Edits to a minibinder for a putative ArsR family transcriptional regulator

Target, from Alphaproteobacteria, possibly one domain of a larger protein: MTAVPRPIVGDTPSPALNGAEAVAALAALGNPTRLHAFRLIVGAAGDGVNVGTLQAMLDTPASTLNHHLNTLVRAGLVRQHRHGREILNLVEAPRVAALAQFLQALTPAADHRFGNLPQD

Starting binder, 66 residues: SEREEFERLKRELADAIESGDPRRMTEAERRLEEFLRRVTGDPEEAKILASIYFIIAYGRVLEARQ

In silico complex, binder last:
Amino acid sequence: MTAVPRPIVGDTPSPALNGAEAVAALAALGNPTRLHAFRLIVGAAGDGVNVGTLQAMLDTPASTLNHHLNTLVRAGLVRQHRHGREILNLVEAPRVAALAQFLQALTPAADHRFGNLPQD
Amino acid sequence: SEREEFERLKRELADAIESGDPRRMTEAERRLEEFLRRVTGDPEEAKILASIYFIIAYGRVLEARQ
Repeated sequence: MTAVPRPIVGDTPSPALNGAEAVAALAALGNPTRLHAFRLIVGAAGDGVNVGTLQAMLDTPASTLNHHLNTLVRAGLVRQHRHGREILNLVEAPRVAALAQFLQALTPAADHRFGNLPQD
Repeated sequence: SEREEFERLKRELADAIESGDPRRMTEAERRLEEFLRRVTGDPEEAKILASIYFIIAYGRVLEARQ
């Protein structure tokens, strides 16, 4: 019995997520400040965003932000890359795409729930 | 109608993500969350669903870039 999914090691992306991996990724996004940080990193696309810029935009203490970023990194949603004297945060696009595919497979019920409302 | 509003809000969210503008993304997600709060009557469920649709929309943008 394999109780815990194996985390991705290095730069090898997971092509699909199982349920346990998806739950872990969603748990990582289940904090409002952490989700806001993730959205800012999404907006930076391939350029990434350094910790100082994130801190200024989120108006949060550095230690709190670092904890949130570490949580996102451990979940495989964000990677950190040293660029000169900065650490840039970037989205792990393959992991997020896999999460999106997992969620799309589950959301027909949610879309059905709203799509079945009567039209006037 | 509510269905038409939902589809519009999801489309606006995808457009905001594609633009890369954090202010547009935040506003689009807020509008979607507000809509979901109205239709579900549950603020916590609305937050979760808005996050899910954000991830789905972002996934579609990533796939389109392939």

The site is mostly helical. The binder's third helix lies across a nonpolar patch that includes target L29, F38, L99 and L103. Its second helix meets target R39 and V42, and all three helices approach target F114. All structures and binding changes here come from prediction, with nothing measured in the lab. Each mutant is made from, and compared with, the working design, the best so far.

Mutant 1 combines V39->F and I56->L. Binder V39 rests against target F114, and binder I56 against target L103, Q104 and T107. Predicted affinity decreases, and the mutant is dropped. Its placement is too uncertain to read new contacts. Either the bulkier ring or leucine's different branching could disturb the fit.

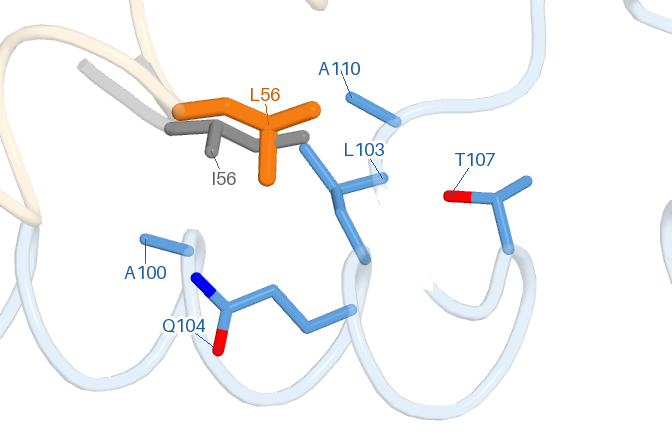
I56->L near target L103, Q104 and T107, with the old side chain gray, the new one orange and target residues blue. Throughout, dashed lines are the polar contacts of just the one model drawn; only those that persist from model to model count as bonds in the text.

Mutant 2 is G59->Y, at a third-helix glycine that only grazes target A100. It is predicted to bind much worse, and no reliable complex emerges. Glycine probably lets the helix lie close to the target here, leaving no room for a tyrosine ring.

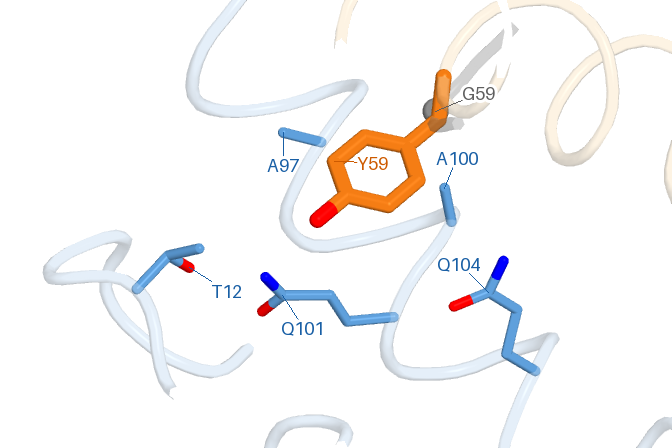
G59->Y with target A97, A100, Q101 and Q104.

Mutant 3 makes the single edit I56->R, replacing the isoleucine that lies against target L103, Q104 and T107. Predicted affinity falls sharply. The binder's position is unresolved, but a long, charged side chain is plausibly a poor substitute for a compact nonpolar one beside target L103.

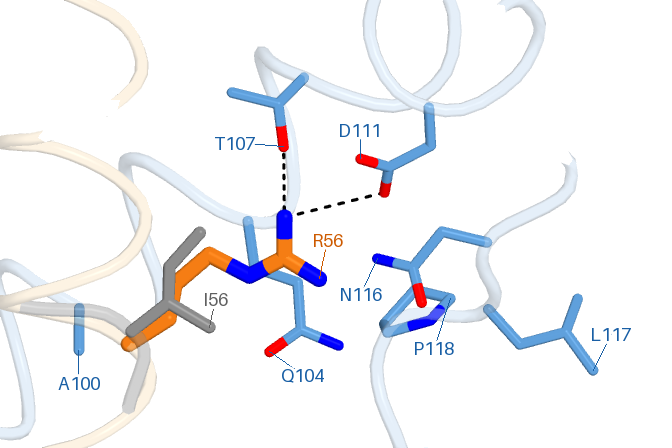
I56->R with target Q104, T107 and D111.

Mutant 4 pairs I56->V with E63->S. Binder I56 touches target L103, Q104 and T107, while binder E63 hydrogen bonds to target Q101. The pair comes out behind in the prediction, with no dependable arrangement to inspect. Both side chains get shorter, so lost packing, a lost hydrogen bond or both could be responsible.

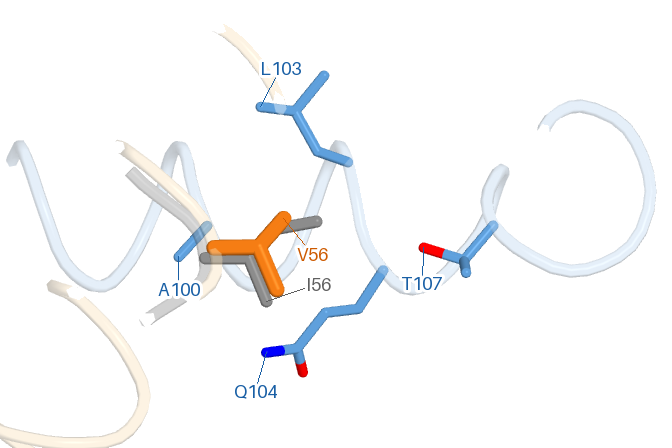
I56->V with target A100, L103, Q104 and T107.

Mutant 5 carries R3->K and E29->L. Binder R3 leans on target G115, and binder E29 lies against target R39 in a salt bridge. The combination is predicted to impair binding severely, and the docking is uncertain. Leucine offers the target's arginine no polar partner, which may be the cost, though the lysine cannot be ruled out.

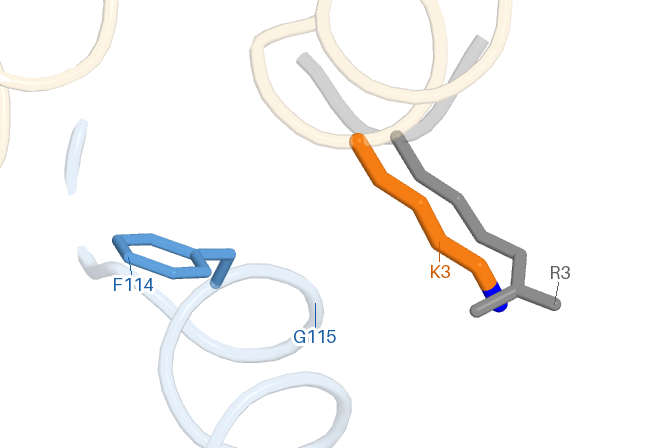
R3->K with target F114 and G115.

Mutant 6 is L62->V, near the end of the third helix, where the leucine contacts target A93. Predicted affinity is lower, and new contacts cannot be assigned. Valine is shorter and less favorable in a helix, so it may reproduce leucine's fit poorly.

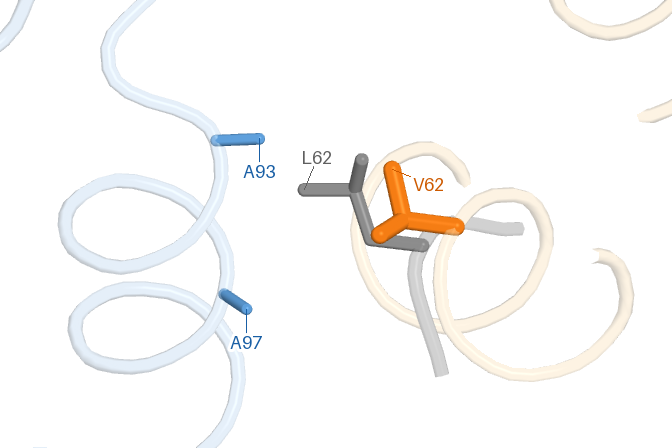
L62->V with target A93 and A97.

Mutant 7 puts another residue at that contact with target A93, through L62->M. It is predicted to bind worse, again without a trustworthy placement. Methionine has ample reach and suits a helix, so length and helix preference cannot explain both results. Leucine's particular branched shape may be what matters. The starting binder remains the working design.

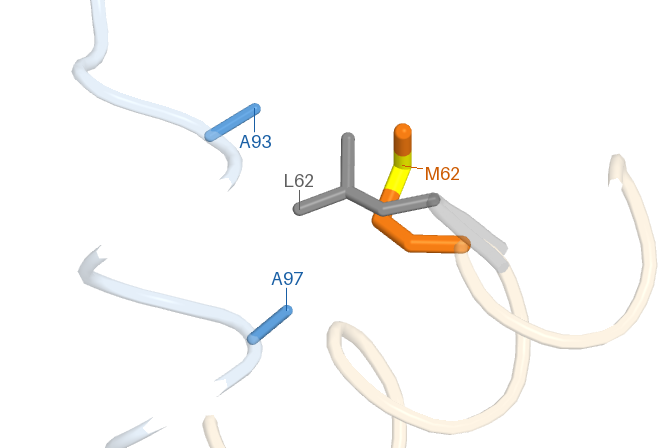
L62->M with target A93 and A97.

Mutant 8 joins M25->Q and T40->E in the second helix. Binder M25 sits against target V42, and binder T40 against target F114. Predicted affinity decreases steeply, and the complex is poorly defined. Each edit brings a more polar group to a nonpolar target side chain, a likely penalty that cannot be divided between them.

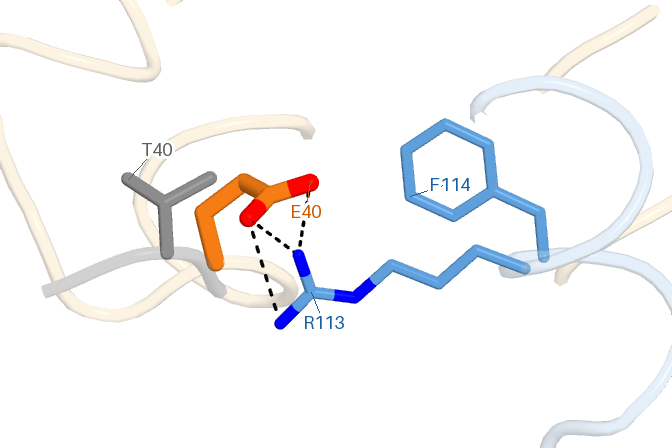
T40->E with target R113 and F114.

Mutant 9 is S51->L, at a third-helix serine that just brushes target L35. It comes out far ahead in the prediction and becomes the working design. The new leucine nestles among target L26, L29 and L35, apparently filling a hydrophobic space that the small, polar serine leaves open. The gain comes despite the loss of the salt bridge between binder E45 and target R113.

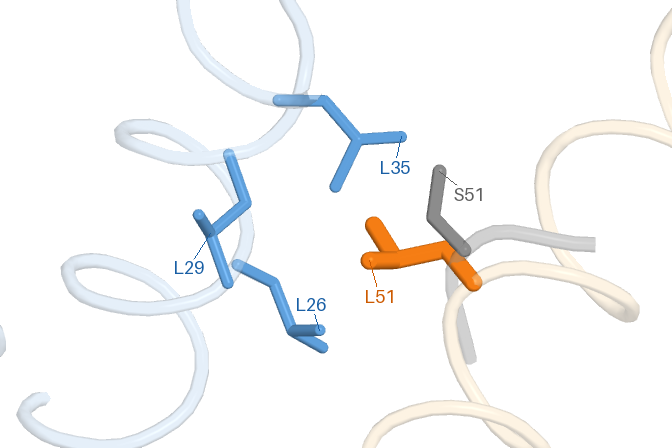
S51->L with target L26, L29 and L35.

Mutant 10 is I55->V. In the working design this isoleucine contacts target L29, L99, A100 and L103. Predicted affinity is essentially unchanged, and the edit is not kept. Valine gives up target L29 but holds the rest. The loss may be cheap because binder L51 also covers that leucine.

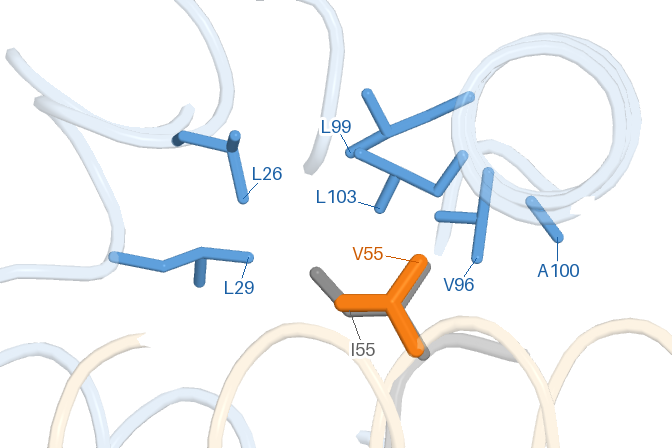
I55->V with target L29, L99, A100 and L103.

Mutant 11 makes E2->D at the start of the first helix, where the glutamate has no lasting contact with the target. Predicted binding stays about level, so E2 is retained. Aspartate finds no steady partner either, and shortening an acidic side chain off the interface probably changes little.

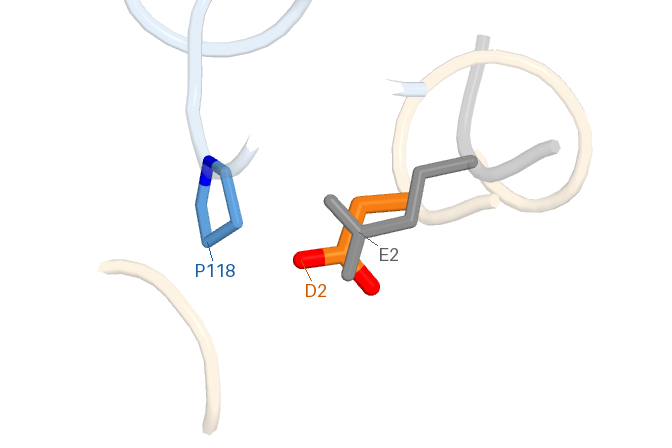
E2->D with target P118.

Mutant 12 is E29->Q, at the binder glutamate that forms a salt bridge with target R39. Predicted affinity increases, and the edit joins L51 in the working design. Glutamine hydrogen bonds to the same arginine. Binder T26 now does too, binder I52 gains contact with target L26, and the bridge from binder E45 to target R113 returns. A neutral partner may let the arginine and the surrounding interface settle more favorably. It would also still supply the hydrogen bonding that leucine lacks in mutant 5.

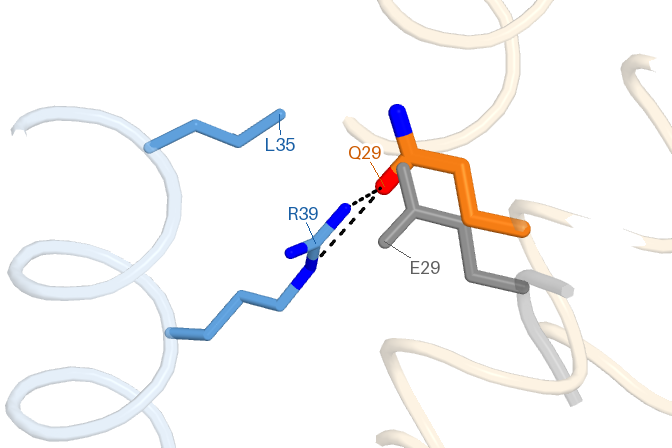
E29->Q with target L35 and R39.

Mutant 13 is E45->L, replacing the third-helix glutamate paired with target R113. The edit is predicted to impair binding and is set aside. Leucine makes no sustained target contact. Binder V39 and T40 also lose target F114, and binder I52 loses target L26. The salt bridge may help hold this end of the interface in place, although mutant 9 shows that a design can advance without it.

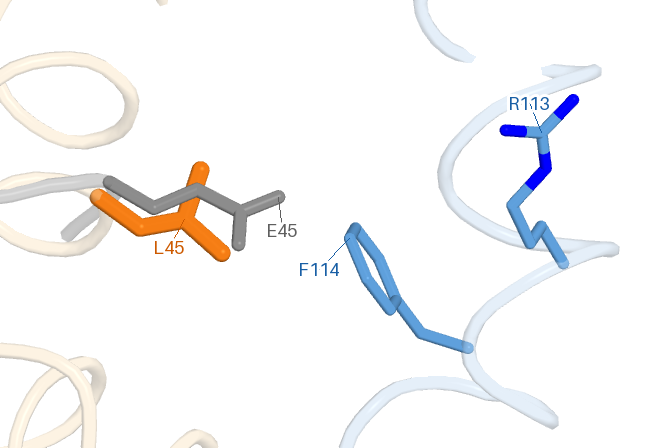
E45->L with target R113 and F114.

Mutant 14 combines T40->I and L51->F. Binder T40 touches target F114, and binder L51 sits among target L26, L29 and L35. Predicted affinity is far lower, and the model cannot place the binder with confidence. A rigid ring may overfill the leucine cluster, or isoleucine may fit badly where threonine sits. The pairing leaves the cause open.

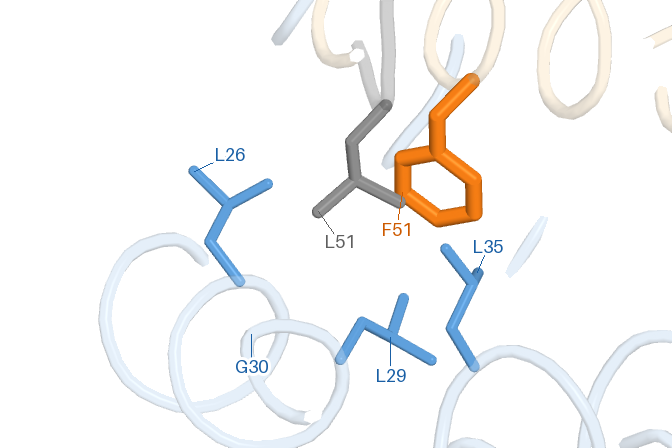
L51->F with target L26, L29, G30 and L35.

Mutant 15 is K10->R. This first-helix lysine forms a salt bridge with target D111 in the starting binder but only skims it in the working design. The mutant comes out about even in the prediction and is not adopted. Arginine restores the bridge, while binder F35 gains contact with target F114 and binder T40 loses it. Solvent may weaken this charge pair enough that it adds little.

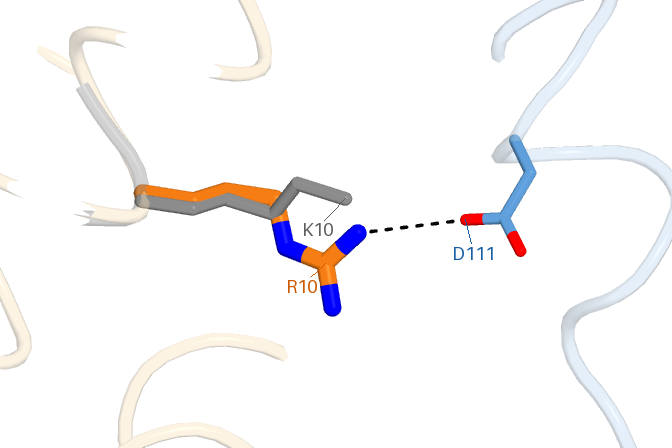
K10->R with target D111.

Mutant 16 brings together I55->V and R60->K. Binder I55 contacts target L29, L99, A100 and L103, and binder R60 hydrogen bonds to target Q104. Predicted affinity holds roughly steady, and neither edit is kept. Valine again lets go of target L29, and lysine hardly reaches target Q104. Since I55->V alone makes little difference, that hydrogen bond seems dispensable too.

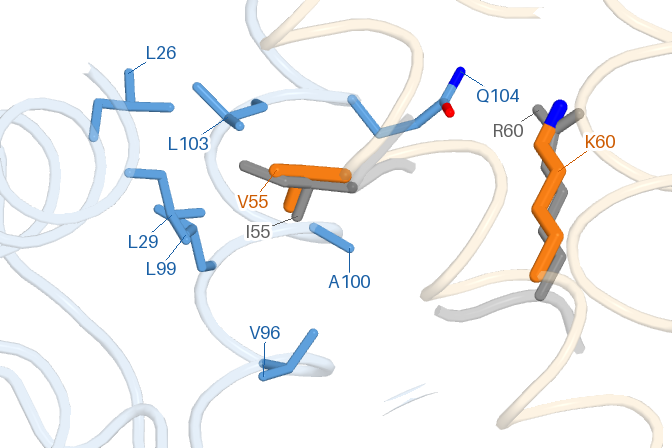
I55->V and R60->K with target L29, L99, L103 and Q104.

Mutant 17 carries I17->L in the first helix and G20->L in the loop after it. Binder I17 makes glancing contact with target V42, as does binder G20 with target G43. The pair is predicted to improve binding, and both edits enter the working design. Binder L17 stays marginal, binder L20 settles against target G43, and binder E63 regains its hydrogen bond to target Q101. A target glycine leaves backbone exposed for a leucine to cover, which may explain the gain, but neither edit is tested alone.

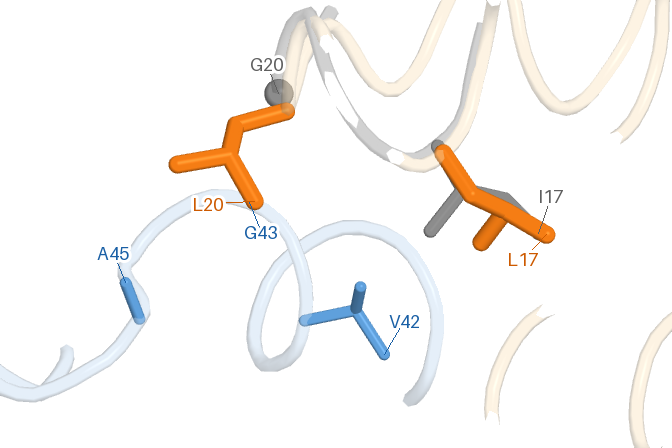
G20->L and I17->L with target V42, G43 and A45.

Mutant 18 pairs F54->Y with I55->V. Binder F54 lies against target F38 and R39, and binder I55 against target L29, L99, A100 and L103. It is predicted to bind far worse and is discarded. Tyrosine keeps the same neighbors, valine loses target L29, and binder L20 comes away from target G43. Because I55->V is tolerated in earlier working designs, suspicion falls on the added hydroxyl, which may be crowded or buried without a partner. The contacts alone do not explain so large a drop.

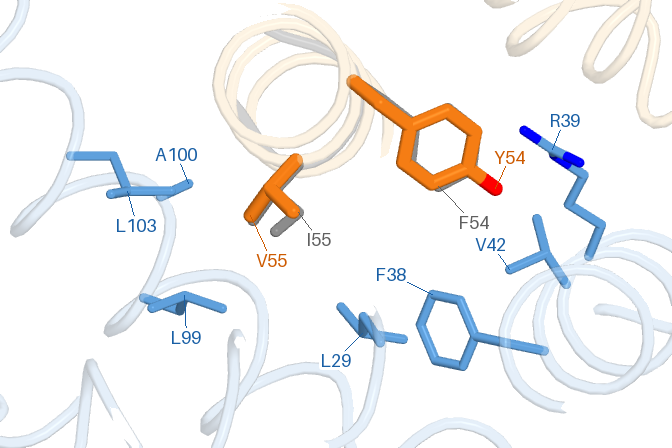
I55->V and F54->Y with target F38, R39, L99 and L103.

The best design overall is mutant 17, carrying I17->L, G20->L, E29->Q and S51->L. It is predicted to bind far better than the starting binder, and its interface is modelled with confidence.

Final binder: SEREEFERLKRELADALESLDPRRMTEAQRRLEEFLRRVTGDPEEAKILALIYFIIAYGRVLEARQ

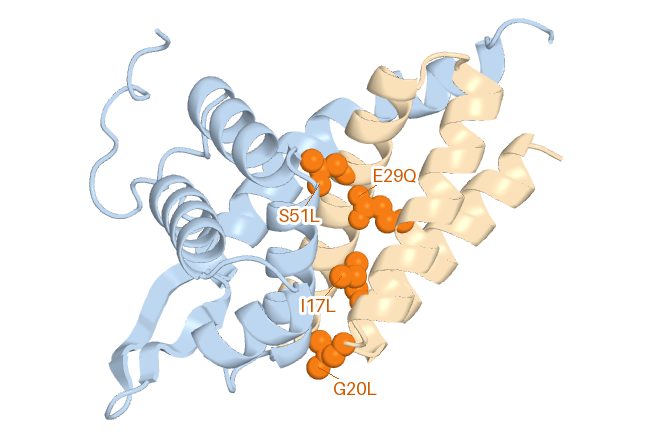
The whole final complex, with the target pale blue, the binder pale orange and the side chains that differ from the start as orange spheres.

The predictions favor a closely fitted nonpolar face on the binder's third helix. The clearest gain is leucine at binder position 51, among target L26, L29 and L35. Binder I52, F54, I55, I56 and Y58 continue that face across target F38, V42, L99 and L103, though I52 and Y58 are never varied. Position 55 accepts isoleucine or valine, position 59 favors glycine over tyrosine, and position 62 favors leucine over valine or methionine. Binder F6, L36, V39, T40 and L49 gather around target F114.

Around this core, the predictions favor glutamine at binder position 29 for target R39, glutamate at 45 for target R113, and leucines at 17 and 20, taken together, near target V42 and G43. Conservative swaps at binder positions 2, 10 and 60 make little predicted difference. The single edits to avoid are arginine at 56, a bulky ring at 59 and leucine at 45. With less certainty, since they are tried only in pairs, the predictions also disfavor phenylalanine at 39 or 51, tyrosine at 54, leucine at 29, and more polar side chains at 25 and 40.